# Fitting a nanobody to a DUF6876 protein

A phenylalanine sits in a loop of a DUF6876 family protein from Chryseobacterium, its oily ring right beside an acidic aspartate. Here we follow substitutions in a nanobody designed against that surface. All structures and binding changes come from computational modelling, with nothing measured at the bench.

Target sequence: MMVRKALKNSANDLYDFYQYPEELHSYRGLISITLGIHDLITEENCSWILDVILENQQTLSDHNIQIWELYRIGQDTFNLTGSTDNGEVIFTCENQKFKSFWDYLQIIKKGYLLCLPVERNIY

Starting nanobody: EVQLVESGGGQVETGGSLRLSCQASGSVSGILLDAWFRQRPGKEREFVATIRVSDGDTTYGSSVKGRFTISRDNAKSTVYLQMNSLKPEDTAVYYCYAKKRGSSSWGQGTQVTVSS

Backbone model:
Amino acid sequence: MMVRKALKNSANDLYDFYQYPEELHSYRGLISITLGIHDLITEENCSWILDVILENQQTLSDHNIQIWELYRIGQDTFNLTGSTDNGEVIFTCENQKFKSFWDYLQIIKKGYLLCLPVERNIY
Amino acid sequence: EVQLVESGGGQVETGGSLRLSCQASGSVSGILLDAWFRQRPGKEREFVATIRVSDGDTTYGSSVKGRFTISRDNAKSTVYLQMNSLKPEDTAVYYCYAKKRGSSSWGQGTQVTVSS
């Protein structure tokens, strides 16, 4: 949408260095996460995004590939959407309070794995 | 820990060029990615460019692509930003950024002023 096209700072550009397969981590015993996701949620204090993703899989798990996007809509306010690989929005969580200097973050769910875009084809 | 010191800022006329430098010191062998950001008066800090240390791959913000070039001298642990065809809207404090696993570091910033 228009808001996404106006975003200037992607967190993904700052984590664009995970080029090789590494040890996977378990998140809460519920899903595997890559090293990139592990570092991201720790350094950016954004593990709540993973919690939202997991809490909604009872109705969304039929979509093997999910594109989760967090994007700024105000000073300390973001929307989180989940979409299919084809771009159909299947989930929205609006008006989330969150502080960061960056405006945008994408996380990919592939089955029972969460990864960064740079890691999508490594695992 | 990594310390970053920017230099090369200054005042220049529209259409001119400047080259910024960012010297990294400390635990520099673990740096995986370097970047430049800028903060224009009254605006949020914004992305300018990145360079990946392992293979030199670069990305640029849309407003600077084609005019700015990021580069890195691995032997000196120094990152550069070549800024050509400068415009008044490029006036900002430019910040160097270095990313290691588990941490990130910012420089103090250097002022670039582009006059009409």

Numbering runs sequentially along each chain, without an antibody scheme. The phenylalanine is target F17, and all three binding loops of the nanobody meet it: CDR1 through L32 and L33, CDR2 through R52, and CDR3 through K99. CDR3 also reaches a target helix bearing L35, D39 and E43, while the framework touches target N9, L14 and F101.

Each variant is built on and compared with the baseline, the best design so far.

## 1. D55N/K100E/G102A

D55N/K100E/G102A is predicted to diminish binding sharply. In the baseline, D55 in CDR2 hydrogen-bonds to target Q19. In CDR3, K100 grazes target E43 and the G102 backbone hydrogen-bonds to it. Putting glutamate near that acid may cause repulsion, but the variant cannot be placed reliably, and no single substitution can be blamed.

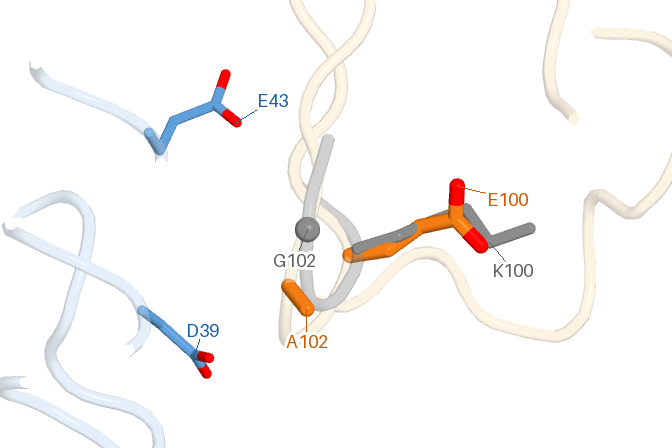
G102A and K100E, with old side chains in gray, new ones in orange, and target D39 and E43 in blue. In every panel, a dashed line is a polar contact in that particular model; a bond that most other predictions lack is treated as absent in the text.

## 2. G102Y

On its own, G102Y is computed to be highly unfavorable. The glycine's backbone bonds to target E43, whereas the tyrosine version has no dependable binding position. In this CDR3, a large ring may be hard to accommodate where glycine allows a close approach.

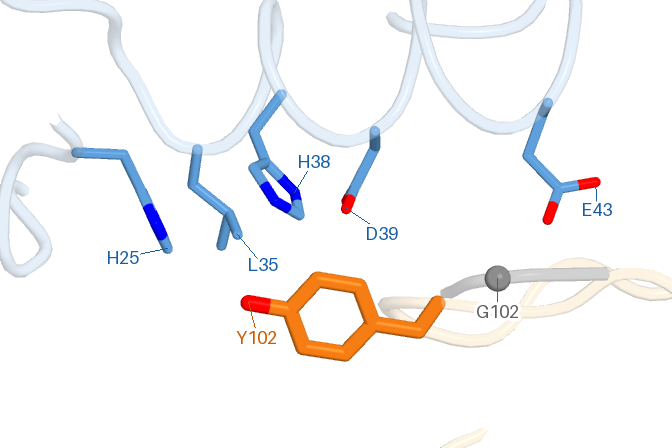
G102Y with target H25, L35, H38, D39 and E43.

## 3. D57I/K100W/R101P

D57I/K100W/R101P is predicted to destabilize the complex severely. Replacing D57 in CDR2 removes a negative charge near target D16, which sounds helpful. However, proline cannot reproduce R101's salt bridge to target D39, and it restricts the backbone beside a newly bulky tryptophan. Those costs may dominate, though the new contacts are uncertain.

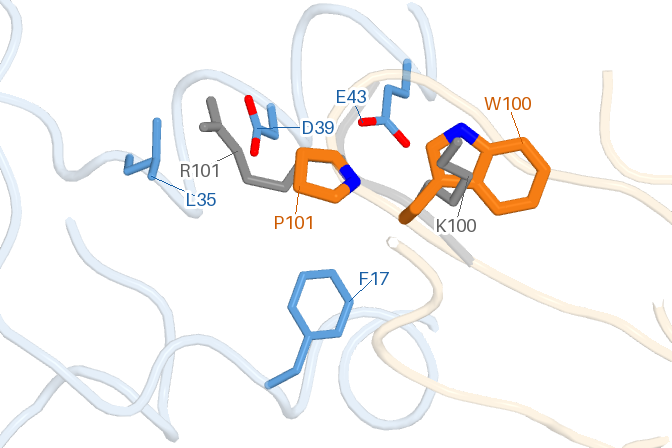
R101P and K100W, overlaid on the baseline pose, with target F17, L35, D39 and E43.

## 4. R52N/S54H/R101Y

Predicted binding falls steeply with R52N/S54H/R101Y. Baseline R52 and R101 form salt bridges with target D16 and D39, respectively, and S54 hydrogen-bonds to target Q19. No convincing arrangement emerges for the variant, plausibly because two positive charges facing an acidic surface disappear together.

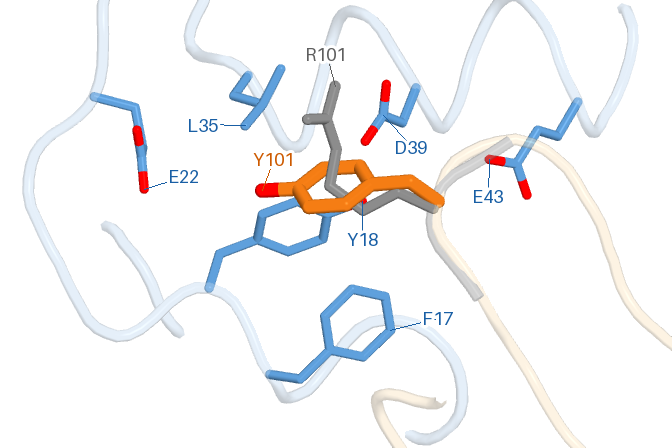
R101Y on the baseline pose, with target residues including Y18, E22, L35 and D39.

## 5. S103R

S103R, in CDR3, is computed to be strongly unfavorable. The serine only brushes target E43, so arginine might seem to offer a salt bridge. The variant has no reliable fit, however, and the contacts do not explain why.

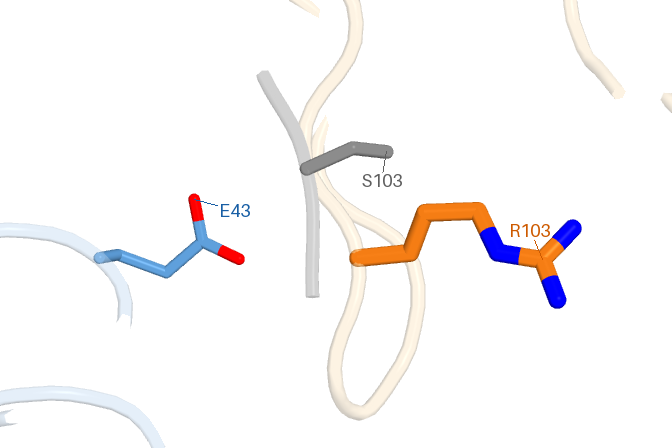
S103R beside target E43.

## 6. L33P/R101K/S103K

Together, L33P/R101K/S103K are predicted to diminish binding greatly. Binder L33 rests against target L14 and F17, and proline may distort that hydrophobic contact. Lysine keeps the charge of R101, the partner of target D39, but has less reach, while S103K adds bulk near target E43. With no trustworthy pose, these effects cannot be separated.

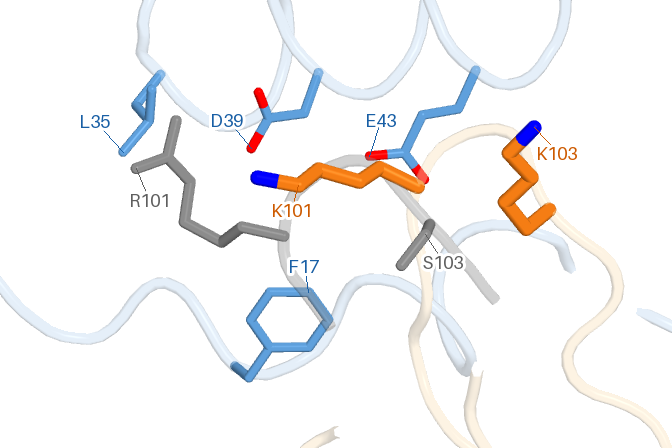
R101K and S103K, superimposed on the baseline pose, with target F17, L35, D39 and E43.

## 7. L33R/S103N

L33R/S103N is predicted to destabilize the complex markedly, so the starting design remains the baseline. Arginine puts a charge where leucine meets target L14 and F17, a likely mismatch. The variant's placement is unresolved, and the asparagine in CDR3 may also contribute.

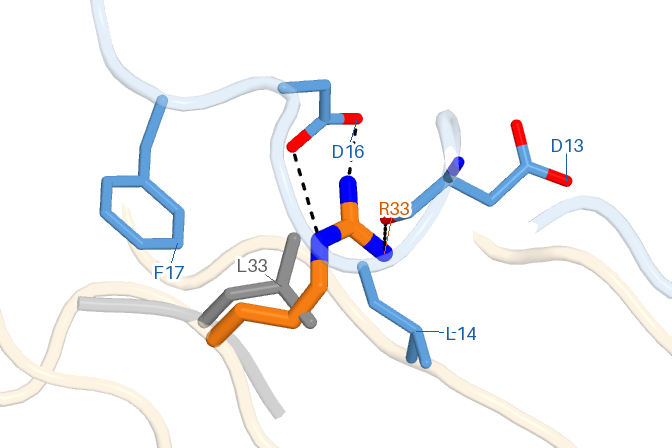
L33R with target D13, L14, D16 and F17.

## 8. T50K

T50K is predicted to boost binding and becomes the baseline. This CDR2 threonine hardly reaches target D13, but the longer lysine lies against target D16 and forms a salt bridge. Binder R52 already pairs with that aspartate, and a second positive charge may help offset the nearby binder D57. The gain apparently outweighs losing D55's hydrogen bond to target Q19 and F47's packing against target N9.

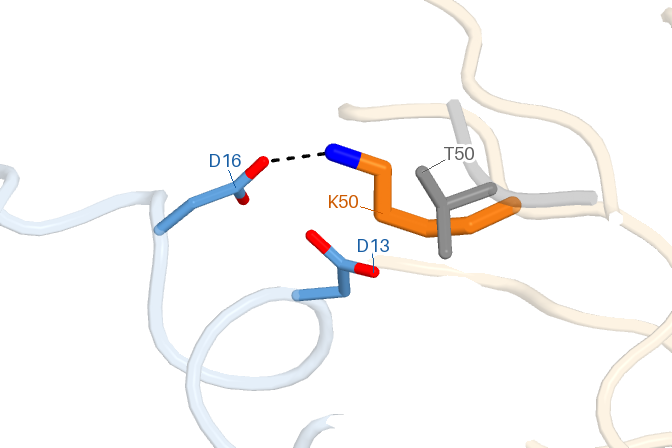
T50K with target D13 and D16.

## 9. G102Y

Repeated with K50 in place, G102Y is computed to be very unfavorable. The backbone hydrogen bond to target E43 disappears, and the ring only skims target L35, D39 and E43. Binder K99 also loses its contact with target L14 and its hydrogen bond to target Y15. The loop seems to surrender specific interactions for little in return.

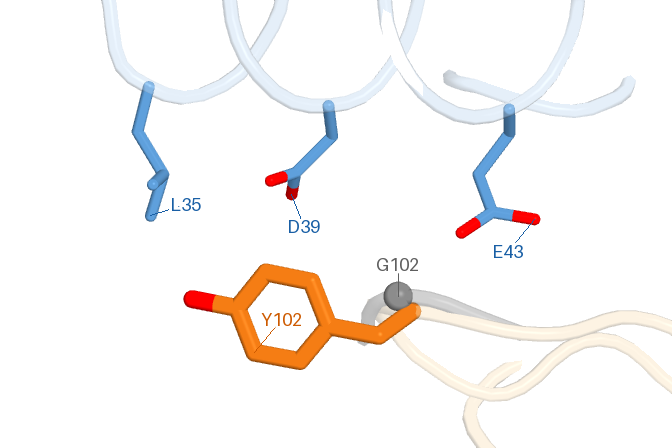
G102Y near target L35, D39 and E43.

## 10. R52Y

A large drop in predicted binding follows R52Y. This CDR2 arginine does several jobs, bonding to both the backbone and the charged side chain of target D16 while lying against target F17 and Q19. Tyrosine cannot supply the salt bridge, which may be why the variant finds no clear position.

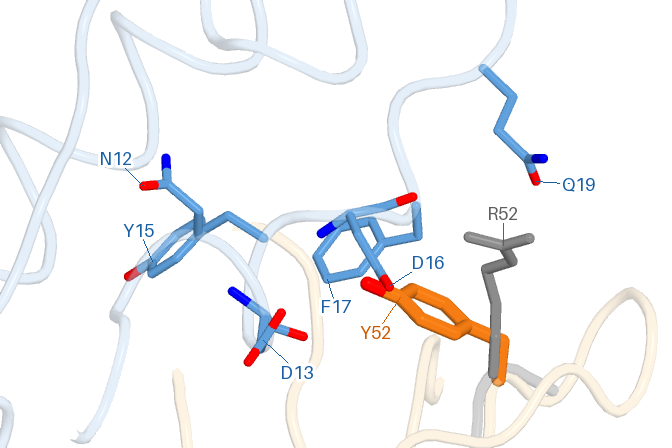
R52Y, placed on the baseline pose, with target residues including D16, F17 and Q19.

## 11. G30S/L32N

The CDR1 pair G30S/L32N is predicted to stabilize the complex and is carried forward. Position 30 has no lasting target contact before or after, and N32 sits against target F17 as leucine does. Elsewhere, K50 gains packing with target D13 while K99 loses it with target L14. These shifts do not clearly explain the improvement.

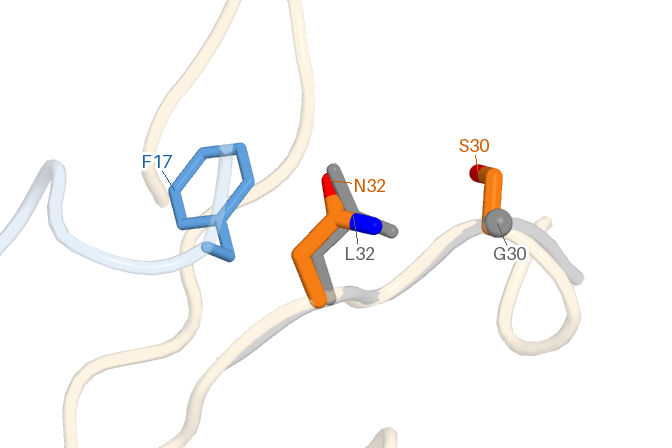
L32N and G30S with target F17.

## 12. Y97I

Y97I, at the base of CDR3, is predicted to diminish binding substantially. Tyrosine reaches target L14, while the shorter isoleucine makes no consistent contact. Framework R45 and F47 also lose their backbone hydrogen bonds to target N9, suggesting that the ring helps seat the nanobody. New contacts from K99 to target L14 and S104 to target E43 do not appear to compensate.

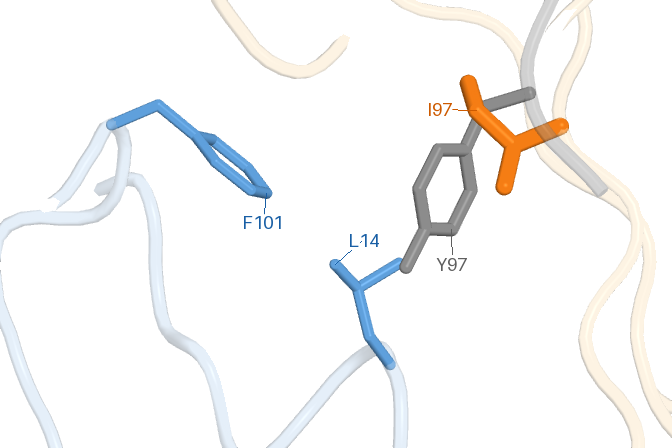
Y97I with target L14 and F101.

## 13. L33D/R101H/G102R

L33D/R101H/G102R is computed to be deeply unfavorable. Aspartate brings charge to the position facing hydrophobic target L14 and F17. Mostly neutral histidine replaces the arginine paired with target D39, and a long side chain replaces the glycine bonded to target E43. Any of these could hurt, but the resulting interface is too uncertain to say which.

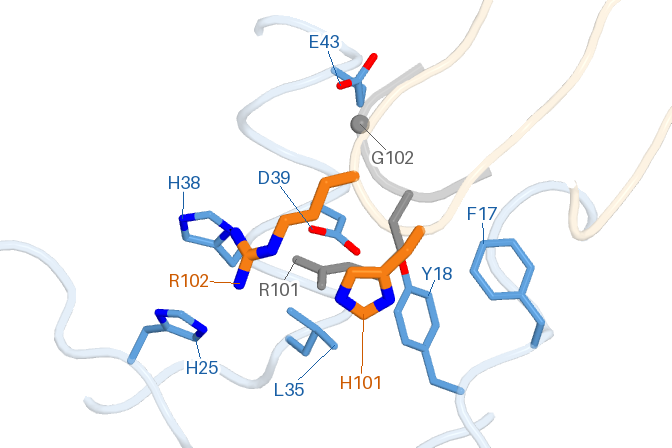
R101H and G102R with target residues including Y18, L35, D39 and E43.

## 14. D34M/G102Y/S103G

D34M/G102Y/S103G is predicted to boost binding, and all three substitutions join the baseline. In place of glycine's bond to target E43, Y102 now nestles against target L35, H38, D39 and T42. It hydrogen-bonds to H38 and, through its backbone, to D39.

The neighboring charges change partners. Binder K99 moves its salt bridge from target E43 to D39 and loses its hydrogen bond to target Y15, while R101 leaves target L35 and pairs with target E22.

Why does tyrosine fit here, unlike in variants 2 and 9? M34 has no steady target contact and G103 only grazes target E43, so any help is probably indirect. Glycine may restore flexibility to CDR3, or methionine may alter the nanobody's internal packing. Neither is tested alone.

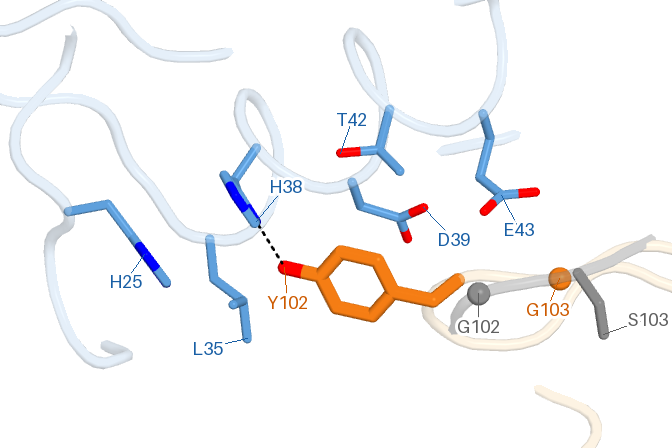
G102Y and S103G with target H25, L35, H38, D39, T42 and E43.

## 15. Y97W/Y102N

With Y97W/Y102N, the complex is predicted to be far less stable. Tryptophan enlarges the ring that meets target L14, and asparagine removes the ring spread across the target helix around H38. Crowding at one site and lost packing at the other are plausible, although no reliable pose confirms either.

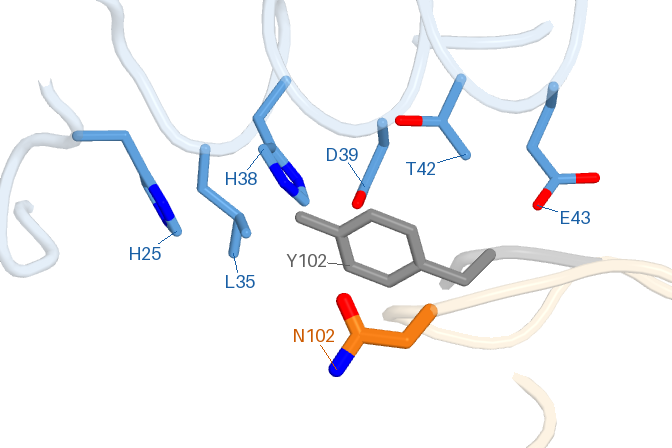
Y102N with target residues including L35, H38, D39 and T42.

## 16. N32L/K50T/Y102G

Restoring three starting residues through N32L/K50T/Y102G is computed to be strongly unfavorable. L32 still touches target F17, but T50 gives up the salt bridge to target D16 and a hydrogen bond to the target D13 backbone. G102 trades the ring's broad contact for its old bond to target E43, and K99 and R101 resume their original salt bridges. The losses at 50 and 102 are the likeliest causes.

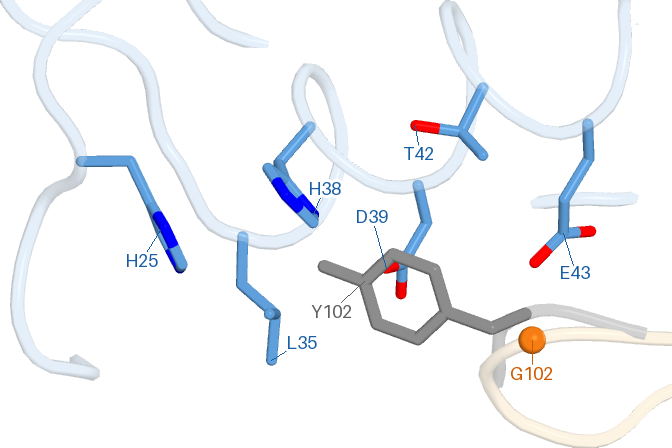
Y102G with target residues including L35, H38, T42 and E43.

## 17. N32F/K100R/Y102F

N32F/K100R/Y102F is predicted to diminish binding severely. Phenylalanine at 102 keeps the ring but lacks the hydroxyl that probably bonds to target H38. N32F adds bulk beside target F17, and K100R alters a residue with only glancing contacts. The variant cannot be positioned with confidence, and three simultaneous substitutions leave the hydroxyl's value unproven.

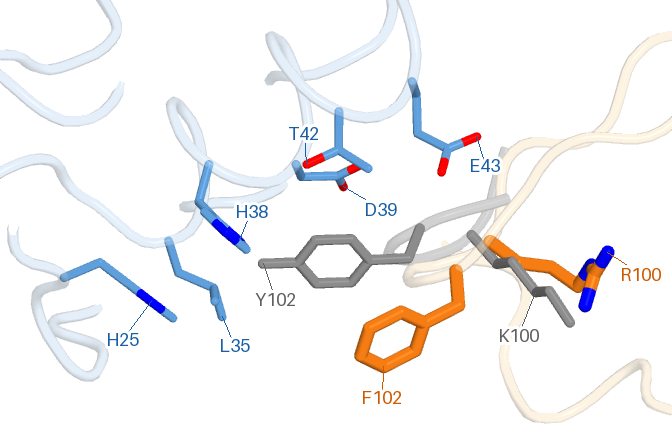
Y102F and K100R, overlaid on the baseline pose, with target residues including H38, D39 and T42.

## 18. D55E/G103R

D55E/G103R is predicted to destabilize the complex greatly. Both positions remain peripheral, with 55 brushing target Q19 and 103 brushing target E43. The damage appears to lie elsewhere: binder R52 loses its salt bridge to target D16 and its packing with D16 and F17. K99 and R101 recover some earlier contacts, hinting that the loops have shifted.

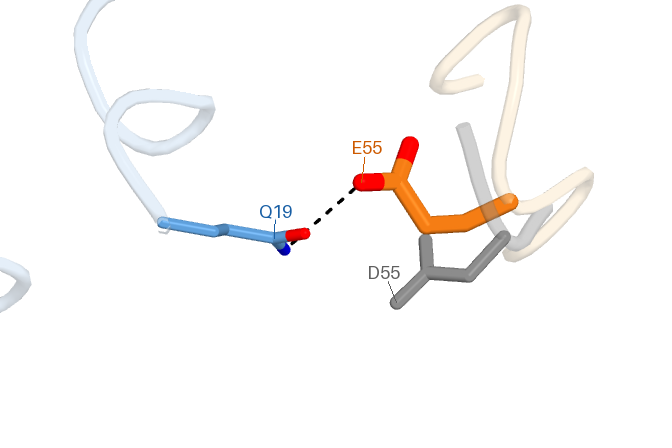
D55E beside target Q19.

## 19. K50N/K100E/R101K

K50N/K100E/R101K is computed to be highly unfavorable. Asparagine removes a charged partner of target D16, glutamate adds a like charge near target D39, and lysine replaces the arginine that meets target Y18 and E22. The new contacts are unclear, but losing positive charge probably suits this acidic site poorly.

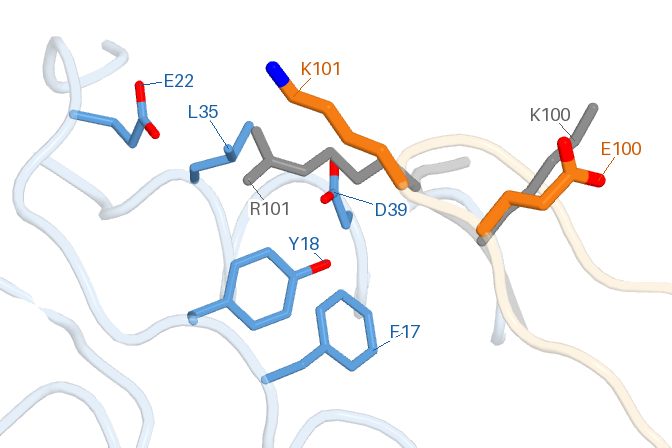
R101K and K100E with target F17, Y18, E22, L35 and D39.

## What this target wants from a binder

The best design is variant 14, which carries G30S/L32N/D34M/T50K/G102Y/S103G relative to the start. Its interface is modelled with confidence, and it is predicted to bind far better than the starting nanobody.

Final sequence: EVQLVESGGGQVETGGSLRLSCQASGSVSSINLMAWFRQRPGKEREFVAKIRVSDGDTTYGSSVKGRFTISRDNAKSTVYLQMNSLKPEDTAVYYCYAKKRYGSSWGQGTQVTVSS

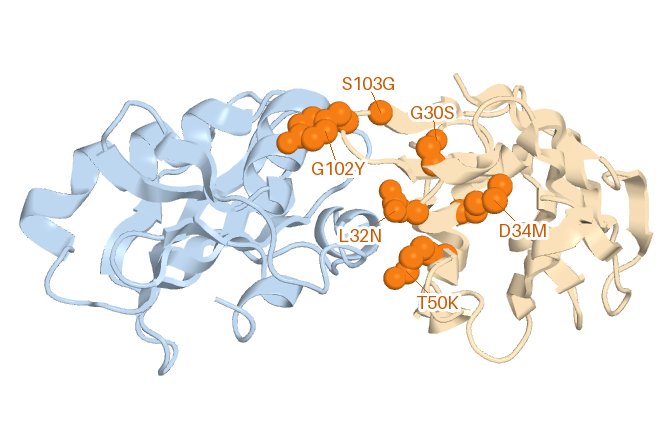
The final complex, with the target in pale blue, the binder in pale orange, and side chains that differ from the start as orange spheres.

The predictions favor hydrophobic cover for target L14, F17 and F101, supplied by binder L33 and the rings of F37, Y97 and W106. Position 32 can be polar. Alongside, the backbones of framework R45 and F47 hold target N9, and E44 pairs with target R72.

They also favor well-placed positive charges: K50 and R52 at target D16, K99 at target D39, and R101 at target E22. Tyrosine at 102 adds packing and hydrogen bonds around target H38, but is favored only in the company of M34 and G103.

The computed results argue against replacing R52 with tyrosine, shrinking Y97 to isoleucine, or putting a long basic side chain at 103. More tentatively, since these come with other substitutions, they discourage charge or proline at 33, glutamate at 100, and replacing R101.